Changing a nanobody against RelE

The target is the mRNA-degrading endonuclease RelE from Actinomycetes: MSYRVELAPRARREITRLPNRVVPAVVEFLDVIAENPFRVSKALHPPLDHLRSARRGAYRILFEVDDEEKVVVVARVDHRADVYRP

The starting nanobody, numbered sequentially rather than by an antibody scheme, is: QVQLAESGGGLVQPGGSLRLSCSASGGIFGLFIMGWYRQAPGKQRELVASIYPDGNSDTNYADSVKGRFTISRDNVEKRVYLEMNNLKPEDTAVYYCNALGPWGLYWGQGTQVTVSS

Backbone model:
Amino acid sequence: MSYRVELAPRARREITRLPNRVVPAVVEFLDVIAENPFRVSKALHPPLDHLRSARRGAYRILFEVDDEEKVVVVARVDHRADVYRP
Amino acid sequence: QVQLAESGGGLVQPGGSLRLSCSASGGIFGLFIMGWYRQAPGKQRELVASIYPDGNSDTNYADSVKGRFTISRDNVEKRVYLEMNNLKPEDTAVYYCNALGPWGLYWGQGTQVTVSS
Repeated sequence: MSYRVELAPRARREITRLPNRVVPAVVEFLDVIAENPFRVSKALHPPLDHLRSARRGAYRILFEVDDEEKVVVVARVDHRADVYRP
Repeated sequence: QVQLAESGGGLVQPGGSLRLSCSASGGIFGLFIMGWYRQAPGKQRELVASIYPDGNSDTNYADSVKGRFTISRDNVEKRVYLEMNNLKPEDTAVYYCNALGPWGLYWGQGTQVTVSS
């Protein structure tokens, strides 16, 4: 079963700023992540190893997985170098 | 929690028209990017149309439906619509309502559209 997707505050702001033509690609990528977040992502290095990173094209999504509740909590939607900053 | 419910699907002849409706409950509807996607048997789900939240009414359409389909939204009634005109057998699919916004990504259960002579 797929995971439910939730957005943390920064990811919310980033998504509302996306150009309309980009939205379908981001939606499709979030759906891929929700199907199996561990298959399509890698854990970050400590101390951020509770976060995972998935990349497709120009986009990189940082997220946490709550495996008990089956929720992916998206922290960032970006490809800028500062996406890894705590 | 946001829930989406589609309606308006059915069987229609080529050249015909249908209007799909999607109602949203929960959350603040006006902050969501709303969209319609479709999945035909044996194919991947594809974008049909999307429409931006309040304050920026940009729309996006798949090339295969441009000029035939129109997406619109009613933020007061919390609904999104897809007007489908000049329907073709290739439009046969399950159509899904989608919401992407501050509280996450949500899909409806889908409504079947069948275009057959």

All structures and binding effects here are computed, not measured.

Trial 1. The changes are F32L in CDR1 and W103Y in CDR3. F32 has no stable contact, while W103 grazes target V5 and E6. The pair is predicted to improve binding greatly, and this variant becomes the parent sequence. L32 makes no stable contact either, but Y103 rests against target R12 and forms a backbone-to-backbone hydrogen bond with target L7. Binder L47, D58 and N60 gain contacts with target E28, N20 and P24, respectively, while binder L100 loses its packing against target I15 and binder W107 its hydrogen bond to target D31. The whole nanobody may settle into a better fit, though neither change can be credited alone.

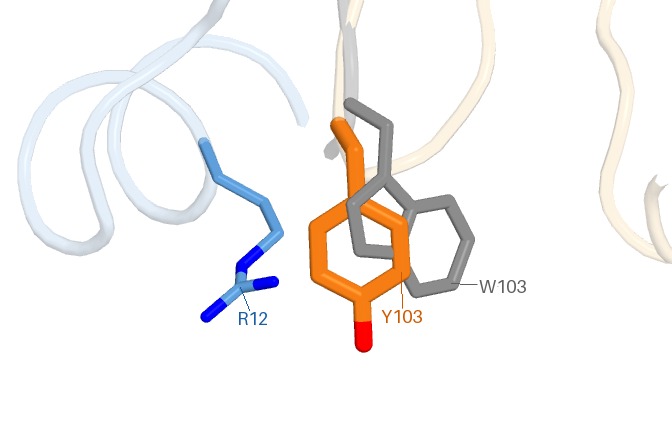
W103Y near target R12, with the old side chain gray, the new one orange and target residues blue. These views use one predicted model apiece and draw its polar contacts as dashes; a bond that most other predictions lack is treated as absent in the text.

Trial 2. I33T changes a CDR1 residue that brushes target V23, and Y103D removes the ring lying against target R12. Once both are made, the binder is expected to grip more tightly, and both are carried forward. T33 has no stable contact, and D103 keeps only the backbone bond to target L7, which suggests that the ring's packing is dispensable.

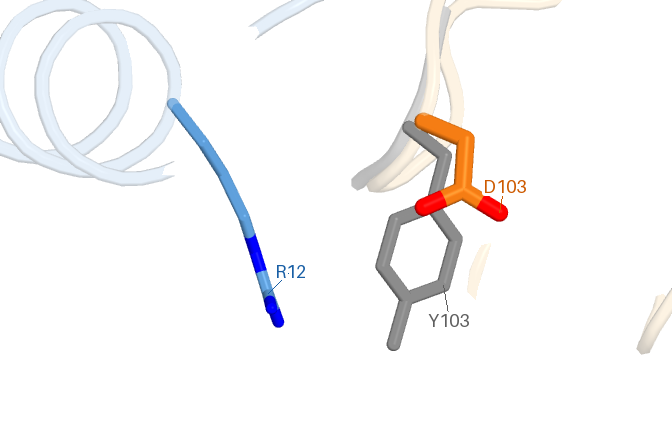
Y103D beside target R12.

Trial 3. D58E lengthens a CDR2 residue hydrogen-bonded to target N20, and D103Y restores tyrosine where the backbone meets target L7. The changes compromise predicted affinity, so the parent sequence stays. E58 bonds to and lies against target N20, and Y103 keeps the backbone bond without regaining target R12. Binder L105 loses its packing against target L30, a hydrophobic contact whose absence may contribute.

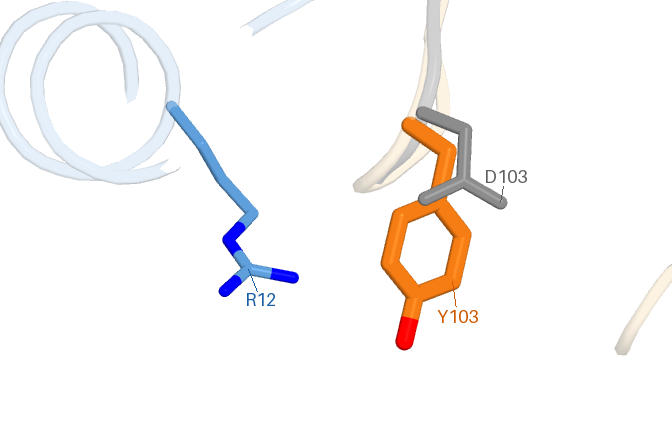
D103Y beside target R12.

Trial 4. S50Y and Y52E alter CDR2, where S50 skims target P24 and Y52 lies against target N20 and bonds to its backbone. In their presence, modelled binding appears greatly diminished, and neither is kept. The variant cannot be placed reliably on the target. Tyrosine may crowd position 50, while glutamate lacks the flat packing surface of Y52.

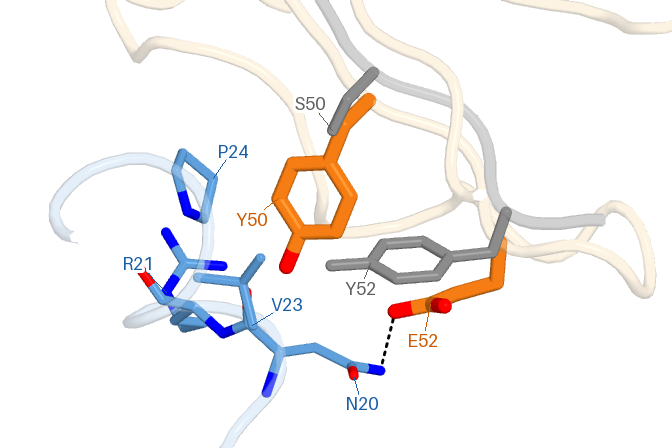
Y52E and S50Y with target N20, R21, V23 and P24.

Trial 5. L100F and L105I alter CDR3. L100 lightly touches target L7, I15 and V23, while L105 pairs its backbone with target V5 and nestles against target V5, V27 and L30. The pair is predicted to impair binding severely and is dropped. No dependable binding arrangement emerges. Both replacements are hydrophobic, so shape probably matters at one or both sites.

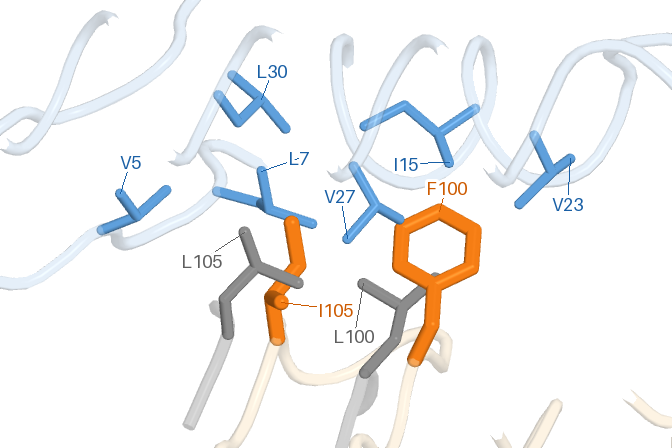
L105I and L100F with target V5, L7, I15, V23, V27 and L30.

Trial 6. In CDR3, P102Q replaces a proline resting on target R12, and G104Y a glycine grazing target V5, E6 and L7. Once they are made, the binder is expected to grip far more loosely, so the parent sequence stands. Q102 only brushes target L7 and R12, while Y104 bonds to target R4 and lies against it and target E6. Losing proline's packing and rigidity, or accommodating a large ring, may outweigh these new contacts.

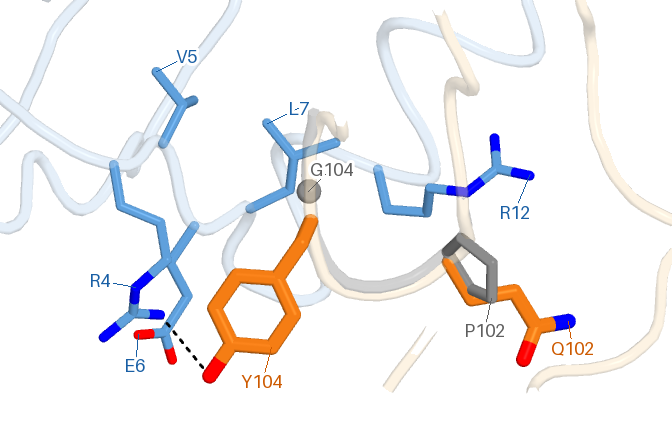
G104Y and P102Q with target R4, V5, E6, L7 and R12.

Trial 7. D58G and D103V replace the aspartates that bond to target N20 and, through the backbone, target L7. The changes sharply compromise predicted affinity and are discarded. The variant's position on the target is uncertain. Glycine has no side chain to offer target N20, which is one plausible cost.

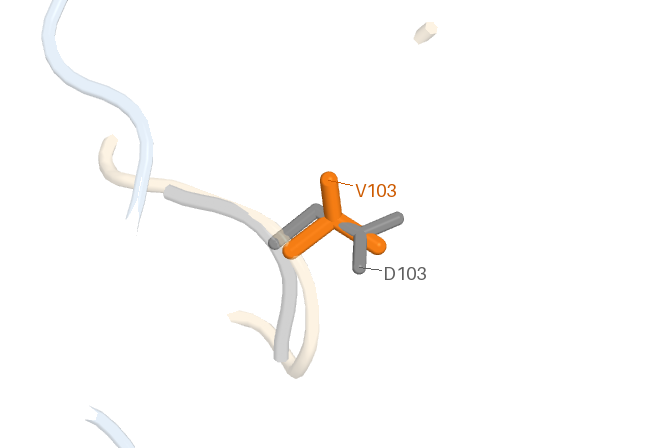
D103V, with no target residue near enough to be drawn.

Trial 8. D58R reverses the charge of the residue bonded to target N20, and L100V shortens the leucine skimming target L7, I15 and V23. In their presence, computed binding appears much diminished, and the parent sequence stays. No contacts can be assigned reliably. Arginine may be too long for the polar site, or valine too short for the hydrophobic one.

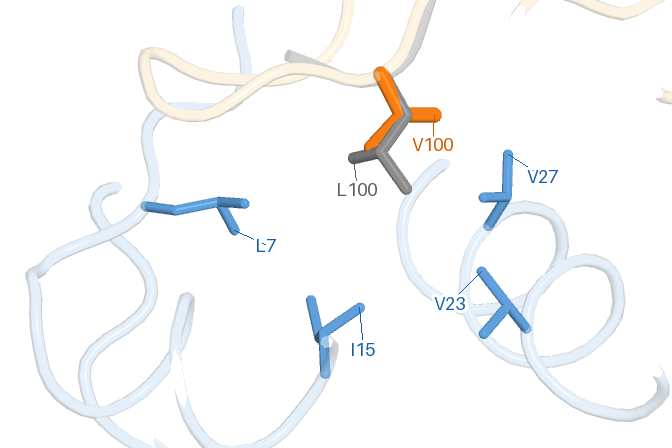
L100V laid onto the parent sequence's pose, with target L7, I15, V23 and V27.

Trial 9. S50Y enlarges the serine beside target P24, and L100T places a polar group at the position bordering target L7, I15 and V23. The pair is predicted to impair binding greatly and is set aside. No convincing complex forms in the model. Crowding at 50 or a hydroxyl among hydrophobic neighbours at 100 could be responsible.

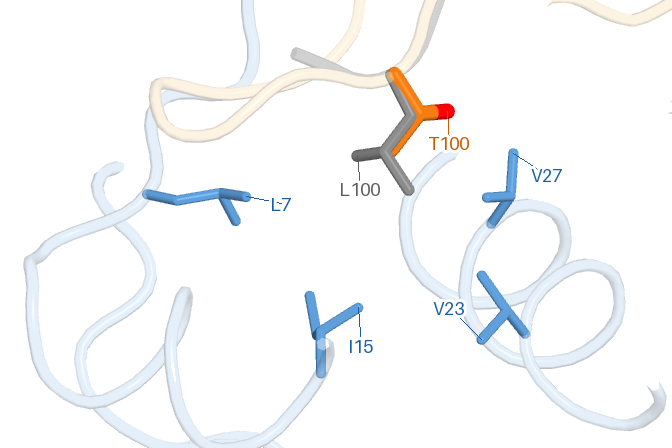
L100T laid onto the parent sequence's pose, with target L7, I15, V23 and V27.

Trial 10. T33I restores isoleucine at a position without stable contact, and G104A adds a methyl group where glycine grazes target V5, E6 and L7. Once both are made, the binder is expected to grip more tightly, and this variant becomes the parent sequence. I33 has no lasting contact, whereas A104 sits against target E6. Alanine may add packing and stiffen the loop, although its effect is not isolated.

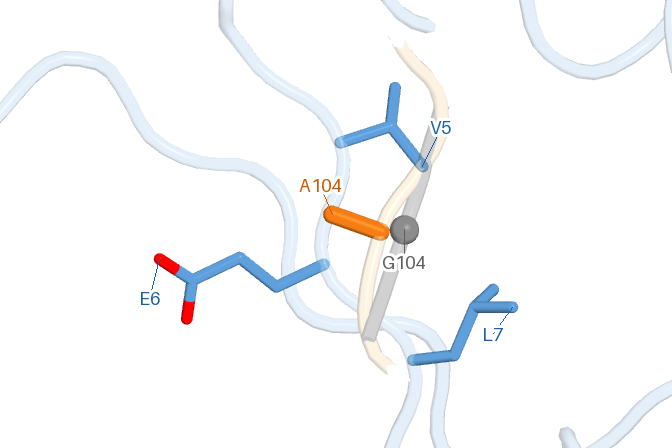
G104A with target V5, E6 and L7.

Trial 11. L100Y enlarges the leucine now brushing target L7, I15, V23 and V27, and D103V changes the residue whose backbone pairs with target L7. The changes severely compromise predicted affinity and are not kept. The binder's placement is unresolved. Like phenylalanine, tyrosine may fit poorly at 100, and valine's branching could disturb the loop.

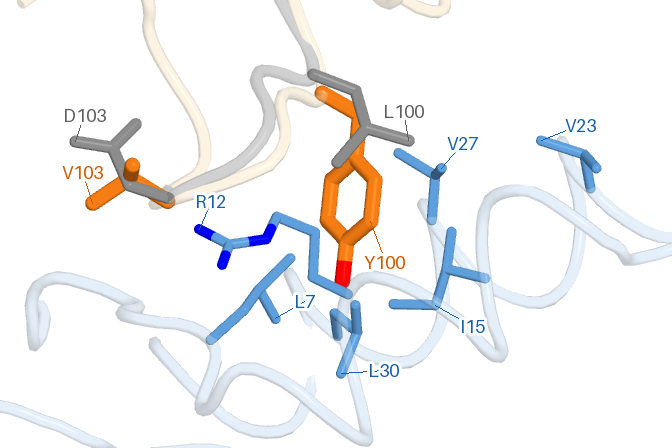
L100Y and D103V with target L7, R12, I15, V23, V27 and L30.

Trial 12. S50D adds charge beside target P24, and G101L replaces a CDR3 glycine that just reaches target L7. In their presence, modelled binding appears greatly diminished, so both are dropped. There is no reliable complex to inspect. These small residues may occupy tight spaces, and glycine may allow a bend that leucine resists.

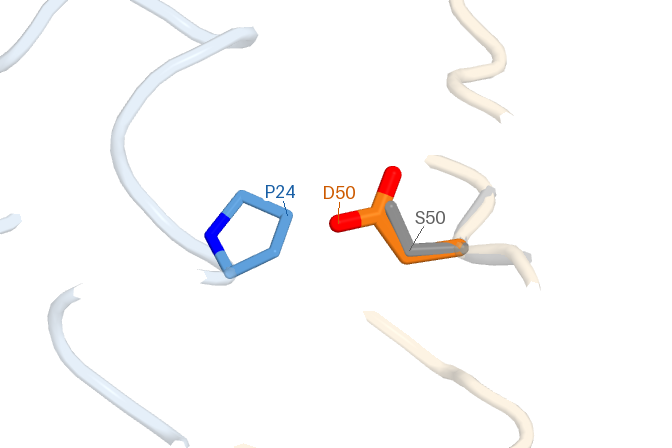
S50D laid onto the parent sequence's pose, with target P24.

Trial 13. G101F adds a ring next to target L7, and L105S replaces the leucine that bonds to the backbone of target V5 and rests on target V5 and V27. The pair is predicted to impair binding severely, leaving the parent sequence in place. The new contacts are uncertain, but serine probably cannot cover leucine's hydrophobic patch, and phenylalanine may crowd the loop.

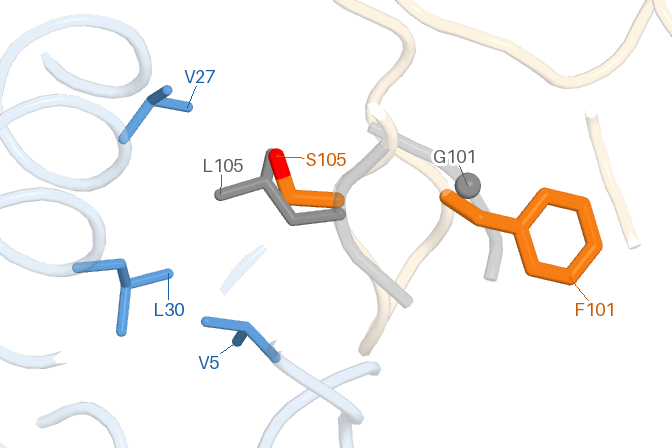
L105S and G101F laid onto the parent sequence's pose, with target V5, V27 and L30.

Trial 14. G101K and L105W enlarge both the glycine near target L7 and the leucine against target V5 and V27. Once they are made, the binder is expected to grip far more loosely, and neither is retained. No clear binding arrangement emerges. Either site may lack room for the added bulk.

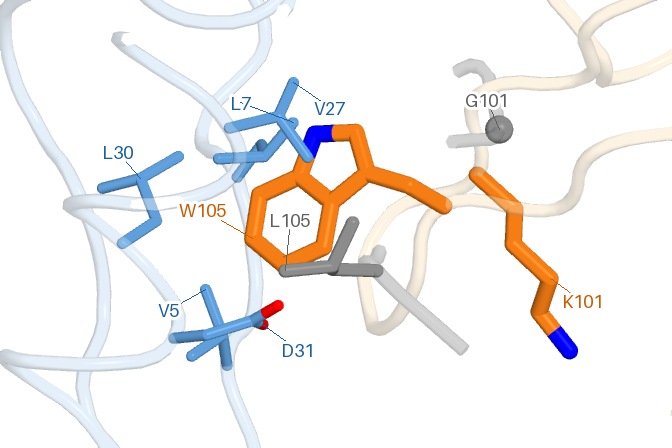
L105W and G101K with target V5, L7, V27, L30 and D31.

Trial 15. D103K and L105S change the residues whose backbones pair with target L7 and V5, respectively. The changes heavily compromise predicted affinity and are discarded. The variant cannot be positioned with confidence. With binder G101 intact this time, lost leucine packing becomes a stronger suspect, though the charge reversal may also count.

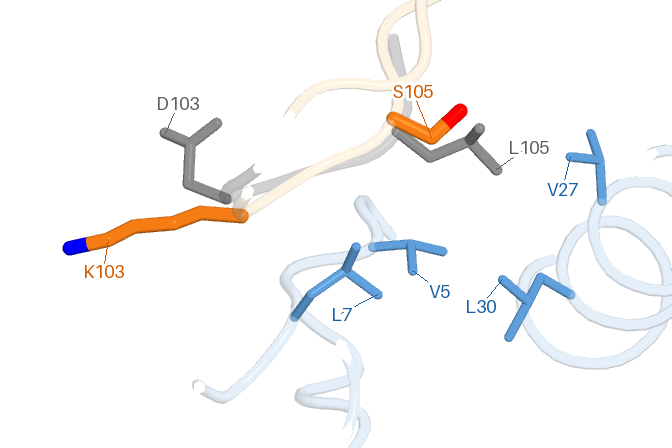
L105S and D103K laid onto the parent sequence's pose, with target V5, L7, V27 and L30.

Trial 16. D58L makes the partner of target N20 hydrophobic, and L105Q makes the partner of target V5 and V27 polar. In their presence, computed binding appears much diminished, so the parent sequence stands. No trustworthy contacts can be read, but each change seems to mismatch the chemistry of the surface it faces.

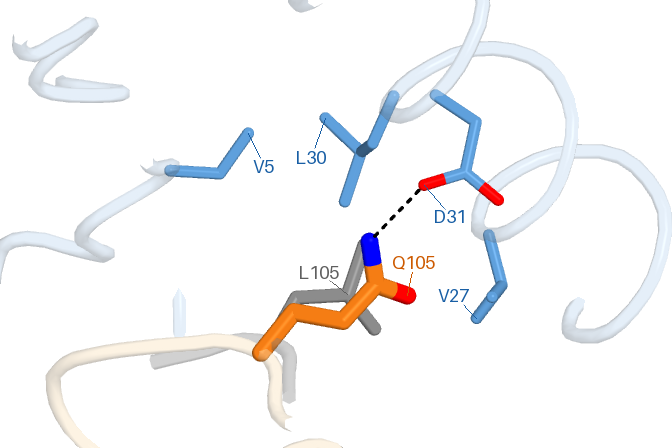
L105Q with target V5, V27, L30 and D31.

Trial 17. L31T changes a CDR1 residue without stable contact, and D103W returns tryptophan to the position bonded to target L7. The pair is predicted to leave binding about the same and is not carried forward. T31 gains no contact, and W103 keeps the backbone bond. That such different side chains fare alike suggests that position 103 works mainly through its backbone.

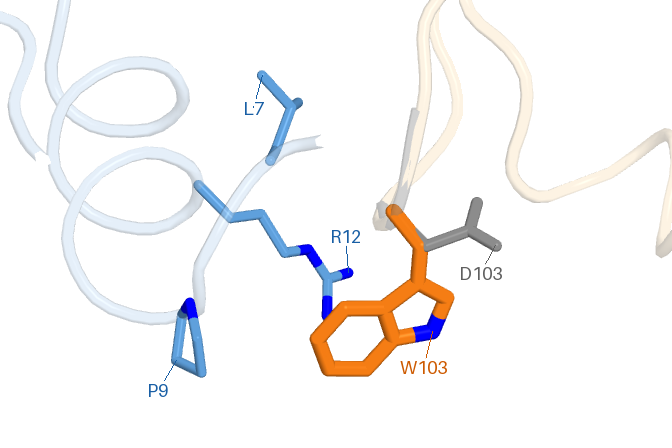
D103W with target L7, P9 and R12.

Trial 18. P102L replaces the proline against target R12, and D103L the aspartate paired with target L7. Once both are made, the binder is expected to grip far more loosely, and the parent sequence stays. L102 still lies against target R12 and adds a backbone hydrogen bond to it, while L103 keeps the bond to target L7. The contacts do not explain the loss, though proline's rigidity may matter.

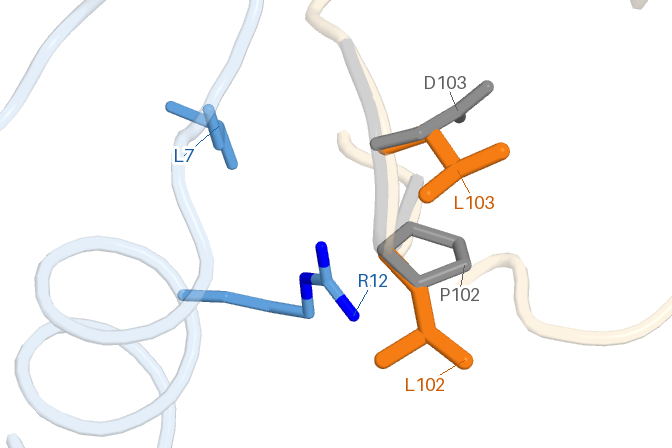
D103L and P102L with target L7 and R12.

The best design is the one from trial 10. It differs from the start by F32L, W103D and G104A, is predicted to bind far better, and has a confidently modelled interface.

Its sequence is: QVQLAESGGGLVQPGGSLRLSCSASGGIFGLLIMGWYRQAPGKQRELVASIYPDGNSDTNYADSVKGRFTISRDNVEKRVYLEMNNLKPEDTAVYYCNALGPDALYWGQGTQVTVSS

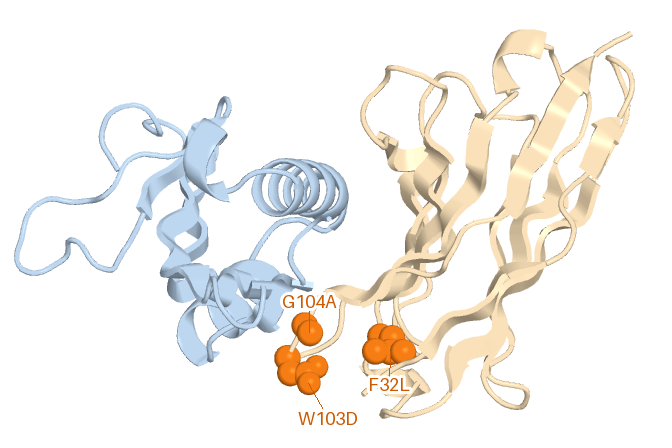
The final complex, with the target pale blue, the binder pale orange and side chains that differ from the start as orange spheres.

Against this target, the predictions favor a CDR3 that pairs with the target's strand, with backbone bonds from binder 103 to target L7 and from binder 105 to target V5. Position 103 accepts side chains as different as aspartate and tryptophan. Around it, they favor proline at 102 against target R12, a small alanine at 104 against target E6, and hydrophobic leucine at 105 against target V5 and V27.

They also favor hydrogen-bonding partners for target N20, supplied by binder Y52, D58 and N60. In the binder's framework, Y37 and W107 rest on target V27, L47 rests on target P24, and R45 forms a salt bridge with target D31, although no trial varies these positions.

The predictions discourage replacing binder L100, P102, L105, Y52 or D58, and enlarging S50 or G101, so even a lightly touching residue may not be free to change. Because every trial combines two changes, these position-by-position preferences remain inferences.